# Editing a minibinder against Protein K

The binder covers a surface of Protein K, from Enterobacterales, where helices and neighbouring strands form a hydrophobic patch bordered by charged residues. All structures here are models, and every effect on binding is computed from them rather than measured.

Target sequence: MASYRLITFTIALCLLAACDDASKPQQGKVASKEAAHTPSSEKIENFKKQDVNDKSAMQATILDDIKKKLPILIDQATLLTEISMKDNAFIYHLDVKGIPVSVMNTHYWQENIKKAIQVQYCKSDDKMKIFKDFFTGGAIYNYIVDSKLIYTVTITPEECH

Starting binder, 63 residues: MKFSPETKAKLREYLDELQDIAEEEGLTWETFKTMDPDPDDRLSNFMMLVFMETYERVLKENE

Binder helix 3 lays F46, M47, V50 and F51 across target I62, I66, I72 and F131. Helix 1 runs past target K127, I130 and F134, while the binder's N-terminus sits at target D54. Each round edits the reference, meaning the best design so far. Residues belong to the binder unless marked as the target's.

## Round 1: R42M/F46M

With R42M/F46M, computed binding goes down, and the start remains the reference. In helix 3, M42 still touches target I74 but lacks arginine's hydrogen bond to the target L73 backbone. M46 keeps target I66 and I72 while losing target K69 and L70, which the ring reached. Either loss could be responsible.

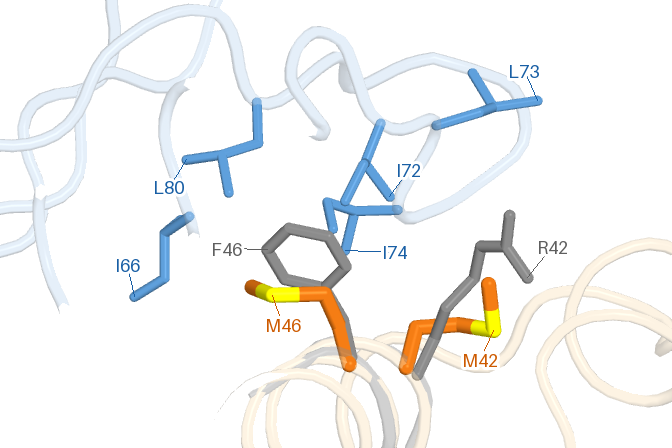
R42M/F46M near target I66, I72, L73 and I74, with old side chains gray, new ones orange and target residues blue. Throughout, dashed lines are the polar contacts of just the one model drawn; the description keeps to bonds found in a majority of the models.

## Round 2: M1W/V50R/T54Y

M1W/V50R/T54Y sends computed binding sharply down. R50 brings a positive charge close to target K69, and the bulky Y54 trades threonine's hydrogen bond with target D65 for one with target T61. W1 leaves target A57. The pose shifts and E53 loses its salt bridge to target K69, suggesting repulsion and crowding along helix 3.

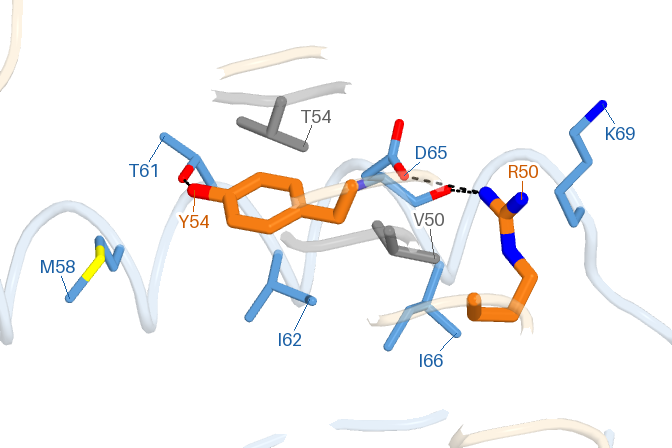
V50R and T54Y with target T61, I62, D65, I66 and K69.

## Round 3: E17Y/I21G/E25L

Computed binding falls steeply with E17Y/I21G/E25L. Helix 1 gives up both I21's packing and E25's salt bridge at target K127, while Y17 only grazes target C19. The binder shifts, and L18 parts from target I130. Glycine may also destabilize the helix.

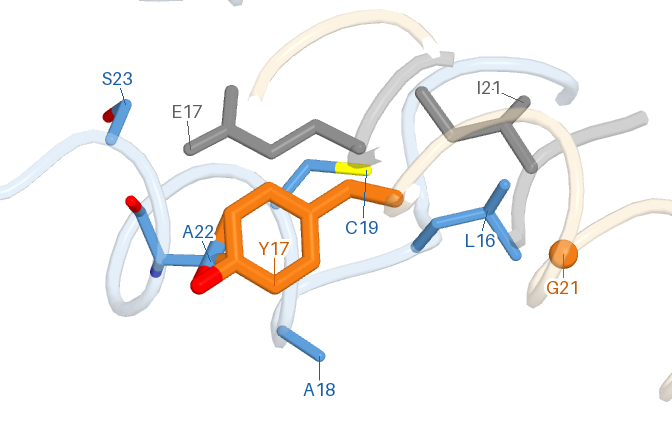
E17Y and I21G, with the old binder overlaid on the new pose, near target L16, A18 and C19.

## Round 4: I21Q/Y55I

I21Q/Y55I raises computed binding and becomes the reference. Where I21 simply leaned on target K127, Q21 also hydrogen-bonds to target D125 and the backbone of target D126 and K127. A neutral amide can donate and accept hydrogen bonds, which plausibly suits this mixed-charge stretch. In helix 3, I55 keeps target F134 but loses tyrosine's contacts with target M58 and I130. The two edits' contributions are not separated.

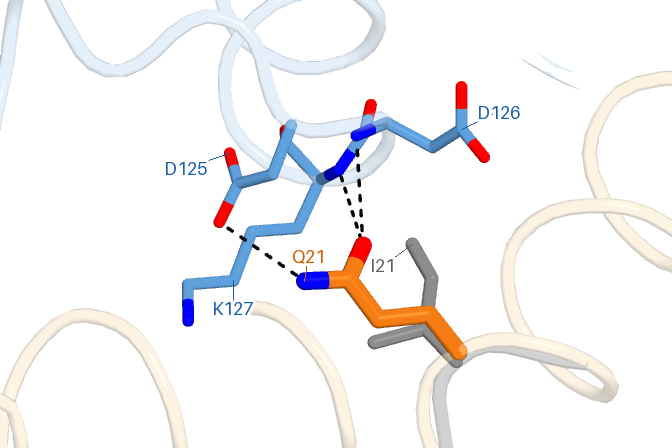
I21Q beside target D125, D126 and K127.

## Round 5: E17L/S44Q

Computed binding holds about level with E17L/S44Q, so neither edit is kept. L17 removes a negative charge near target D126 but also a salt bridge to target K129, effects that may cancel. Q44 adds a bond to the backbone of target Q120, a residue that serine already hydrogen-bonds.

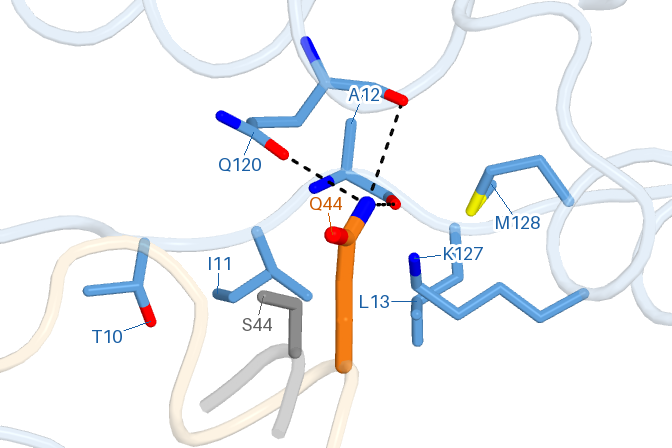
S44Q with target Q120, K127 and M128.

## Round 6: M1Y/E17L/D40L

Computed binding goes up with M1Y/E17L/D40L, and all three edits enter the reference. Unlike M1, which had no stable contact, Y1 packs against and hydrogen-bonds to target N53 and D54. L17 rests on target D126 without a like charge. Early in helix 3, D40 only brushed target Q120, whereas L40 nestles against target A116, I117 and Q120, a partly nonpolar site that probably prefers leucine.

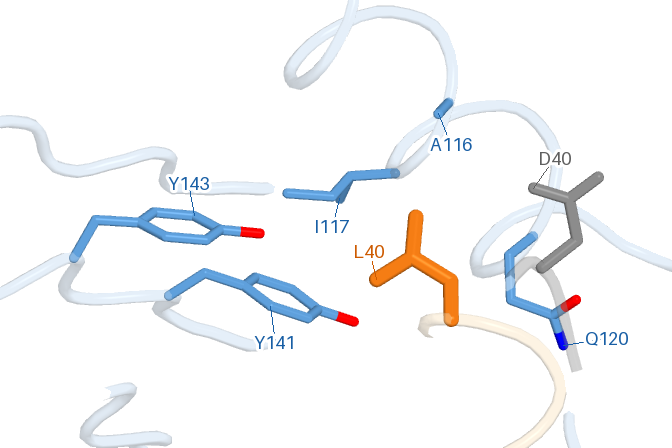
D40L with target A116, I117 and Q120.

## Round 7: E25L/I55V

E25L/I55V leaves computed binding essentially unchanged and is not adopted. L25 removes a negative charge near target D125 but finds no lasting partner. The shorter V55 only skims target F134, where isoleucine packed. Both changes may be minor, or they may offset each other.

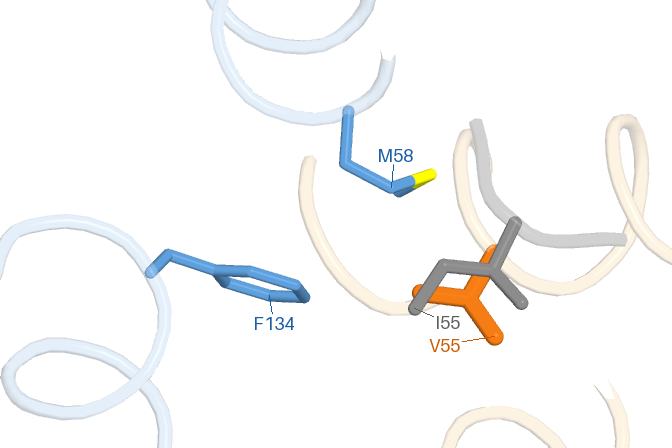
I55V near target M58 and F134.

## Round 8: L17E/Q21I/L40D

Restoring three starting residues through L17E/Q21I/L40D brings computed binding down. I21 cannot make glutamine's hydrogen bonds, D40 leaves the site around target I117, and E17 again puts an acid beside target D126. E25 regains its salt bridge to target K127, apparently too little to compensate.

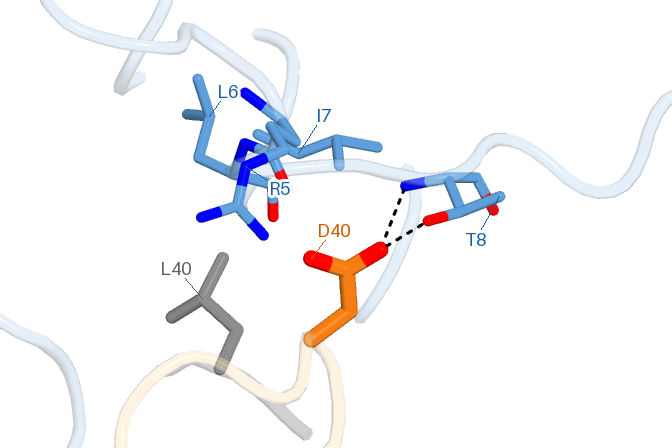
L40D, with the old binder overlaid on the new pose, and target R5, L6, I7 and T8.

## Round 9: Y1K/F51M

Y1K/F51M makes no clear difference to computed binding, and the reference stands. K1 touches target A57 but loses tyrosine's hydrogen bonds. M51 keeps target F131 and F134 while giving up target I62 and F135. A flexible hydrophobic side chain seems able to stand in for the ring here.

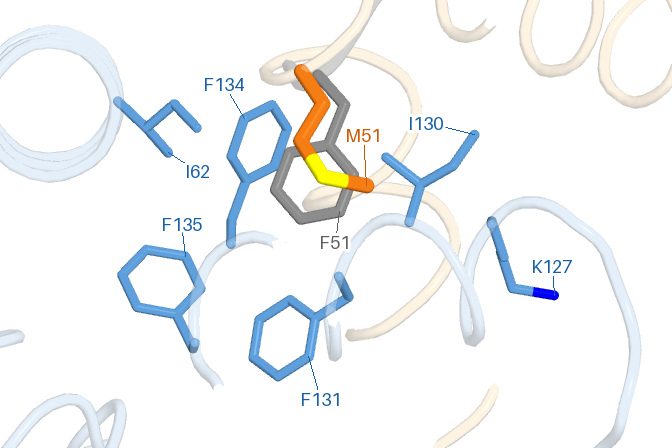
F51M among target I62, F131, F134 and F135.

## Round 10: Y1M/L40D/L43F

Computed binding drops with Y1M/L40D/L43F. M1 loses tyrosine's hold on target N53 and D54, and D40 makes only glancing contact where leucine packed. F43 retains target I74 and Y92 on the strands and adds target L80, so the contacts point more toward positions 1 and 40, without clearing F43.

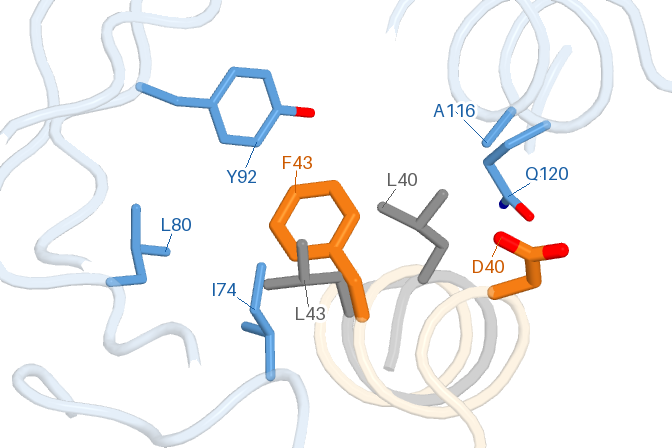
L43F and L40D with target I74, L80, Y92, A116 and Q120.

## Round 11: L43V/I55Q

L43V/I55Q takes computed binding far down. V43 still meets target I74 and Y92, but valine is shorter and less suited to a helix. The polar Q55 loses target F134, and nearby F51 loses target F135. Since V55 loosened the same contact harmlessly in round 7, polarity at 55 or poorer fit at 43 is a likelier cause than that lost contact alone.

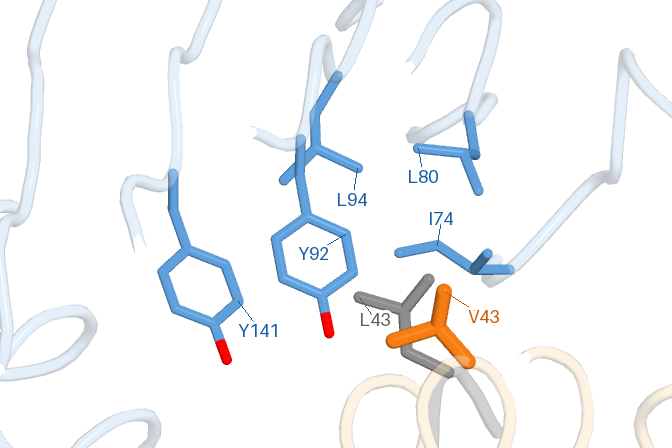
L43V facing target I74, L80 and Y92.

## Round 12: E25W/L40T/V50K

A large fall in computed binding follows E25W/L40T/V50K. Neither W25 nor T40 holds a target contact, so leucine's packing is gone. K50 keeps valine's neighbours but sets a positive charge beside target K69, as arginine did in round 2. The pose again shifts, and Q21 loses its hydrogen bond to target D125. Repulsion and lost packing may both contribute.

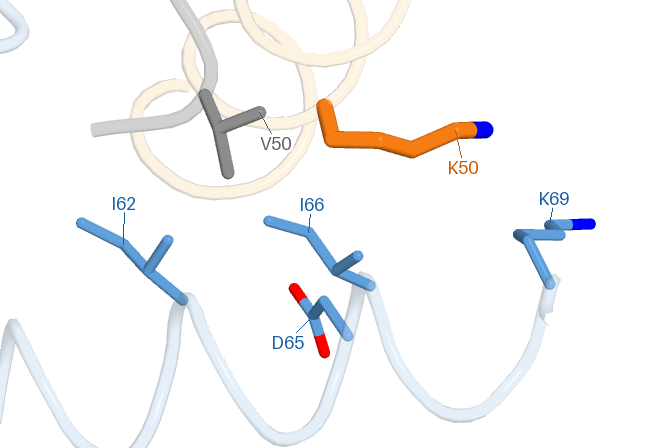
V50K with target I62, D65, I66 and K69.

## Round 13: K10E/L17P/V58F

Under K10E/L17P/V58F, computed binding goes down heavily. Position 10 has no stable contact before or after, and P17 still touches target D126. Proline, however, lacks a backbone NH and may distort helix 1. F58 adds target T61 to its contact with target M58, while I55 loses target F134, so the extra bulk could also matter.

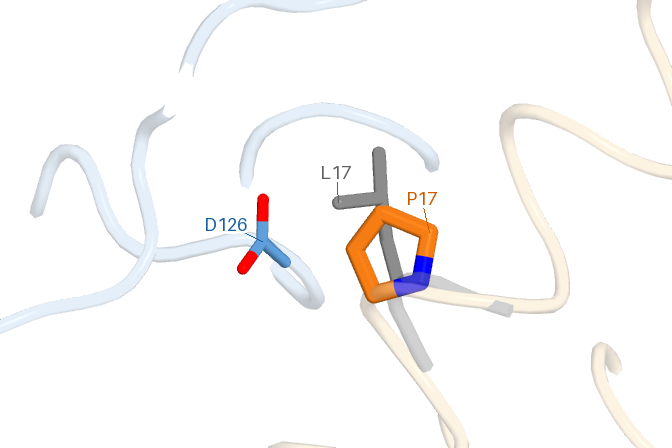
L17P beside target D126.

## Round 14: S4G/L11F/E13D

Computed binding stays about the same with S4G/L11F/E13D, which is not carried forward. G4 loses serine's side-chain hydrogen bond to target D54 but preserves the backbone one. F11 meets target M58 and F134 just as leucine did, and position 13 remains off the interface. New contacts, including a salt bridge from K10 to target D133, bring no net gain.

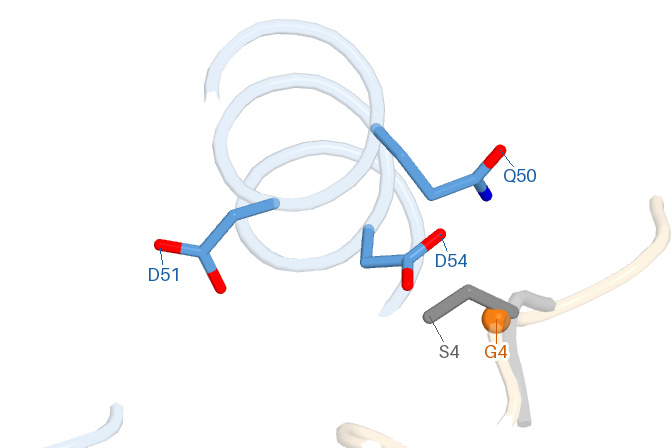
S4G near target Q50, D51 and D54.

## Round 15: L17K/W29E/I55V

L17K/W29E/I55V hardly moves computed binding, leaving the reference in place. K17 lies against target D126 as leucine did, and V55 again loosens contact with target F134. In helix 2, E29 gives up tryptophan's packing against target K69, which suggests that contact is dispensable in this combination.

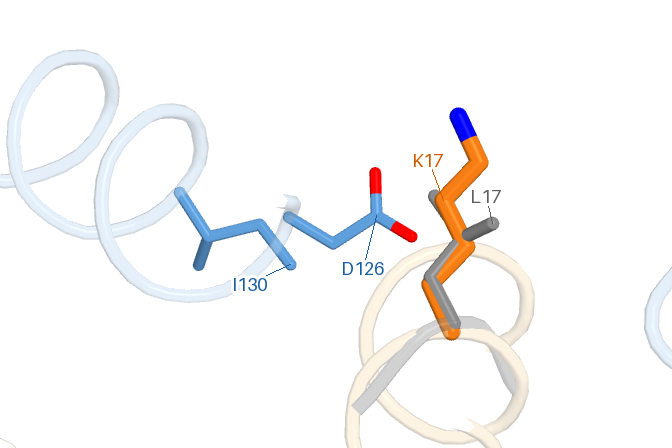
L17K with target D126 and I130.

## Round 16: Y1M/L40D/E53Q

Y1M/L40D/E53Q lowers computed binding. M1 lacks tyrosine's hydrogen bonds, and D40 exchanges leucine's packing for a hydrogen bond to the target I11 backbone. The neutral Q53 cannot keep the salt bridge to target K69. Round 10 shares Y1M/L40D and also goes down, so the cost of losing this bridge is uncertain.

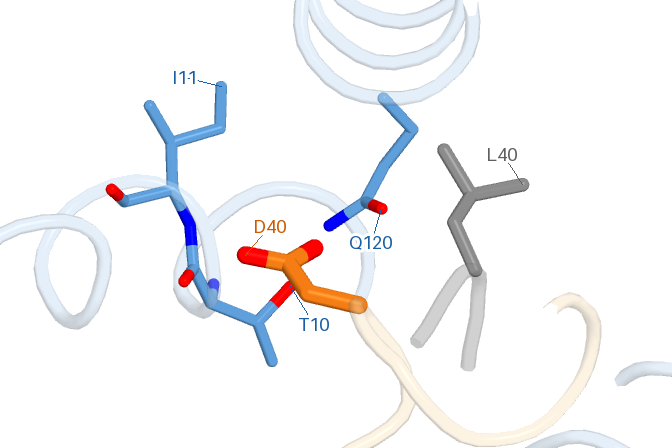
L40D, with the old binder overlaid on the new pose, near target T10, I11 and Q120.

## Round 17: Y1M/E23K/S44D

With Y1M/E23K/S44D, computed binding is roughly steady, and the reference is retained. M1 keeps only target A57, position 23 has no stable contact either way, and D44 hydrogen-bonds to target Q120 as serine did. Y1M is tolerated here with L40 present, which hints that L40D is the costlier shared edit in rounds 10 and 16.

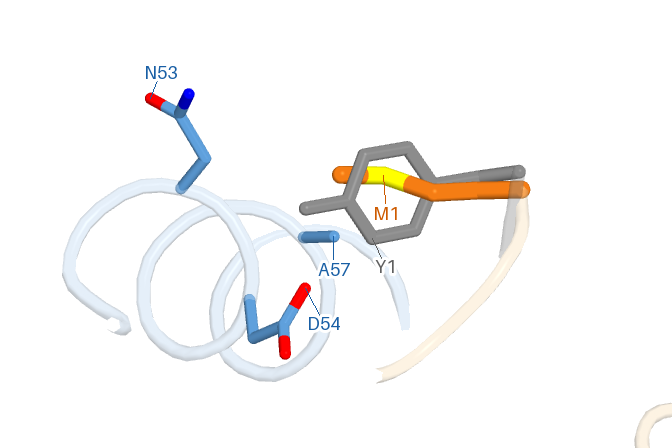
Y1M with target N53, D54 and A57.

## The resulting design: M1Y/E17L/I21Q/D40L/Y55I

The best design overall is the round 6 reference, which includes the round 4 edits. Its computed binding is up from the start, and its interface is predicted with confidence.

Final sequence: YKFSPETKAKLREYLDLLQDQAEEEGLTWETFKTMDPDPLDRLSNFMMLVFMETIERVLKENE

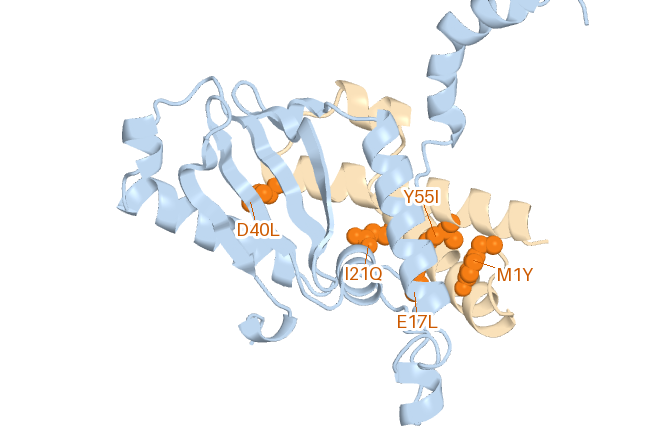
The whole final complex, with the target pale blue, the binder pale orange and side chains that differ from the start as orange spheres.

## What this target wants from a binder

The predictions favor a hydrophobic face on helix 3. L43, F46 and M47 cover the target's strands, V50 lies against target I66, and F51 and I55 meet the aromatic cluster around target F134. They also favor leucine at 40, against target A116 and I117: every variant that removes it has lower computed binding, although none changes it alone.

Around this core, the favored models use polar side chains. Q21 bonds to the target's D125–K127 stretch, R42 to the target L73 backbone, E53 to target K69, and T54 and R57 to target D65. S4 and T7 engage target D54, and Y14 reaches target D133. Some of these positions, including 7, 14, 47 and 57, are never edited, so their roles rest on modelled contacts alone. Positions 1, 17 and 44 accept varied side chains, and methionine at 51 and valine at 55 appear tolerated.

The predictions disfavor designs with a positive charge at 50, proline at 17, glycine at 21, a large ring at 54 or 58, methionines at both 42 and 46, or valine at 43 paired with glutamine at 55. Each warning comes from combined edits, but together they favor intact helices, a well-filled nonpolar core and a rim matched to the target's polar groups.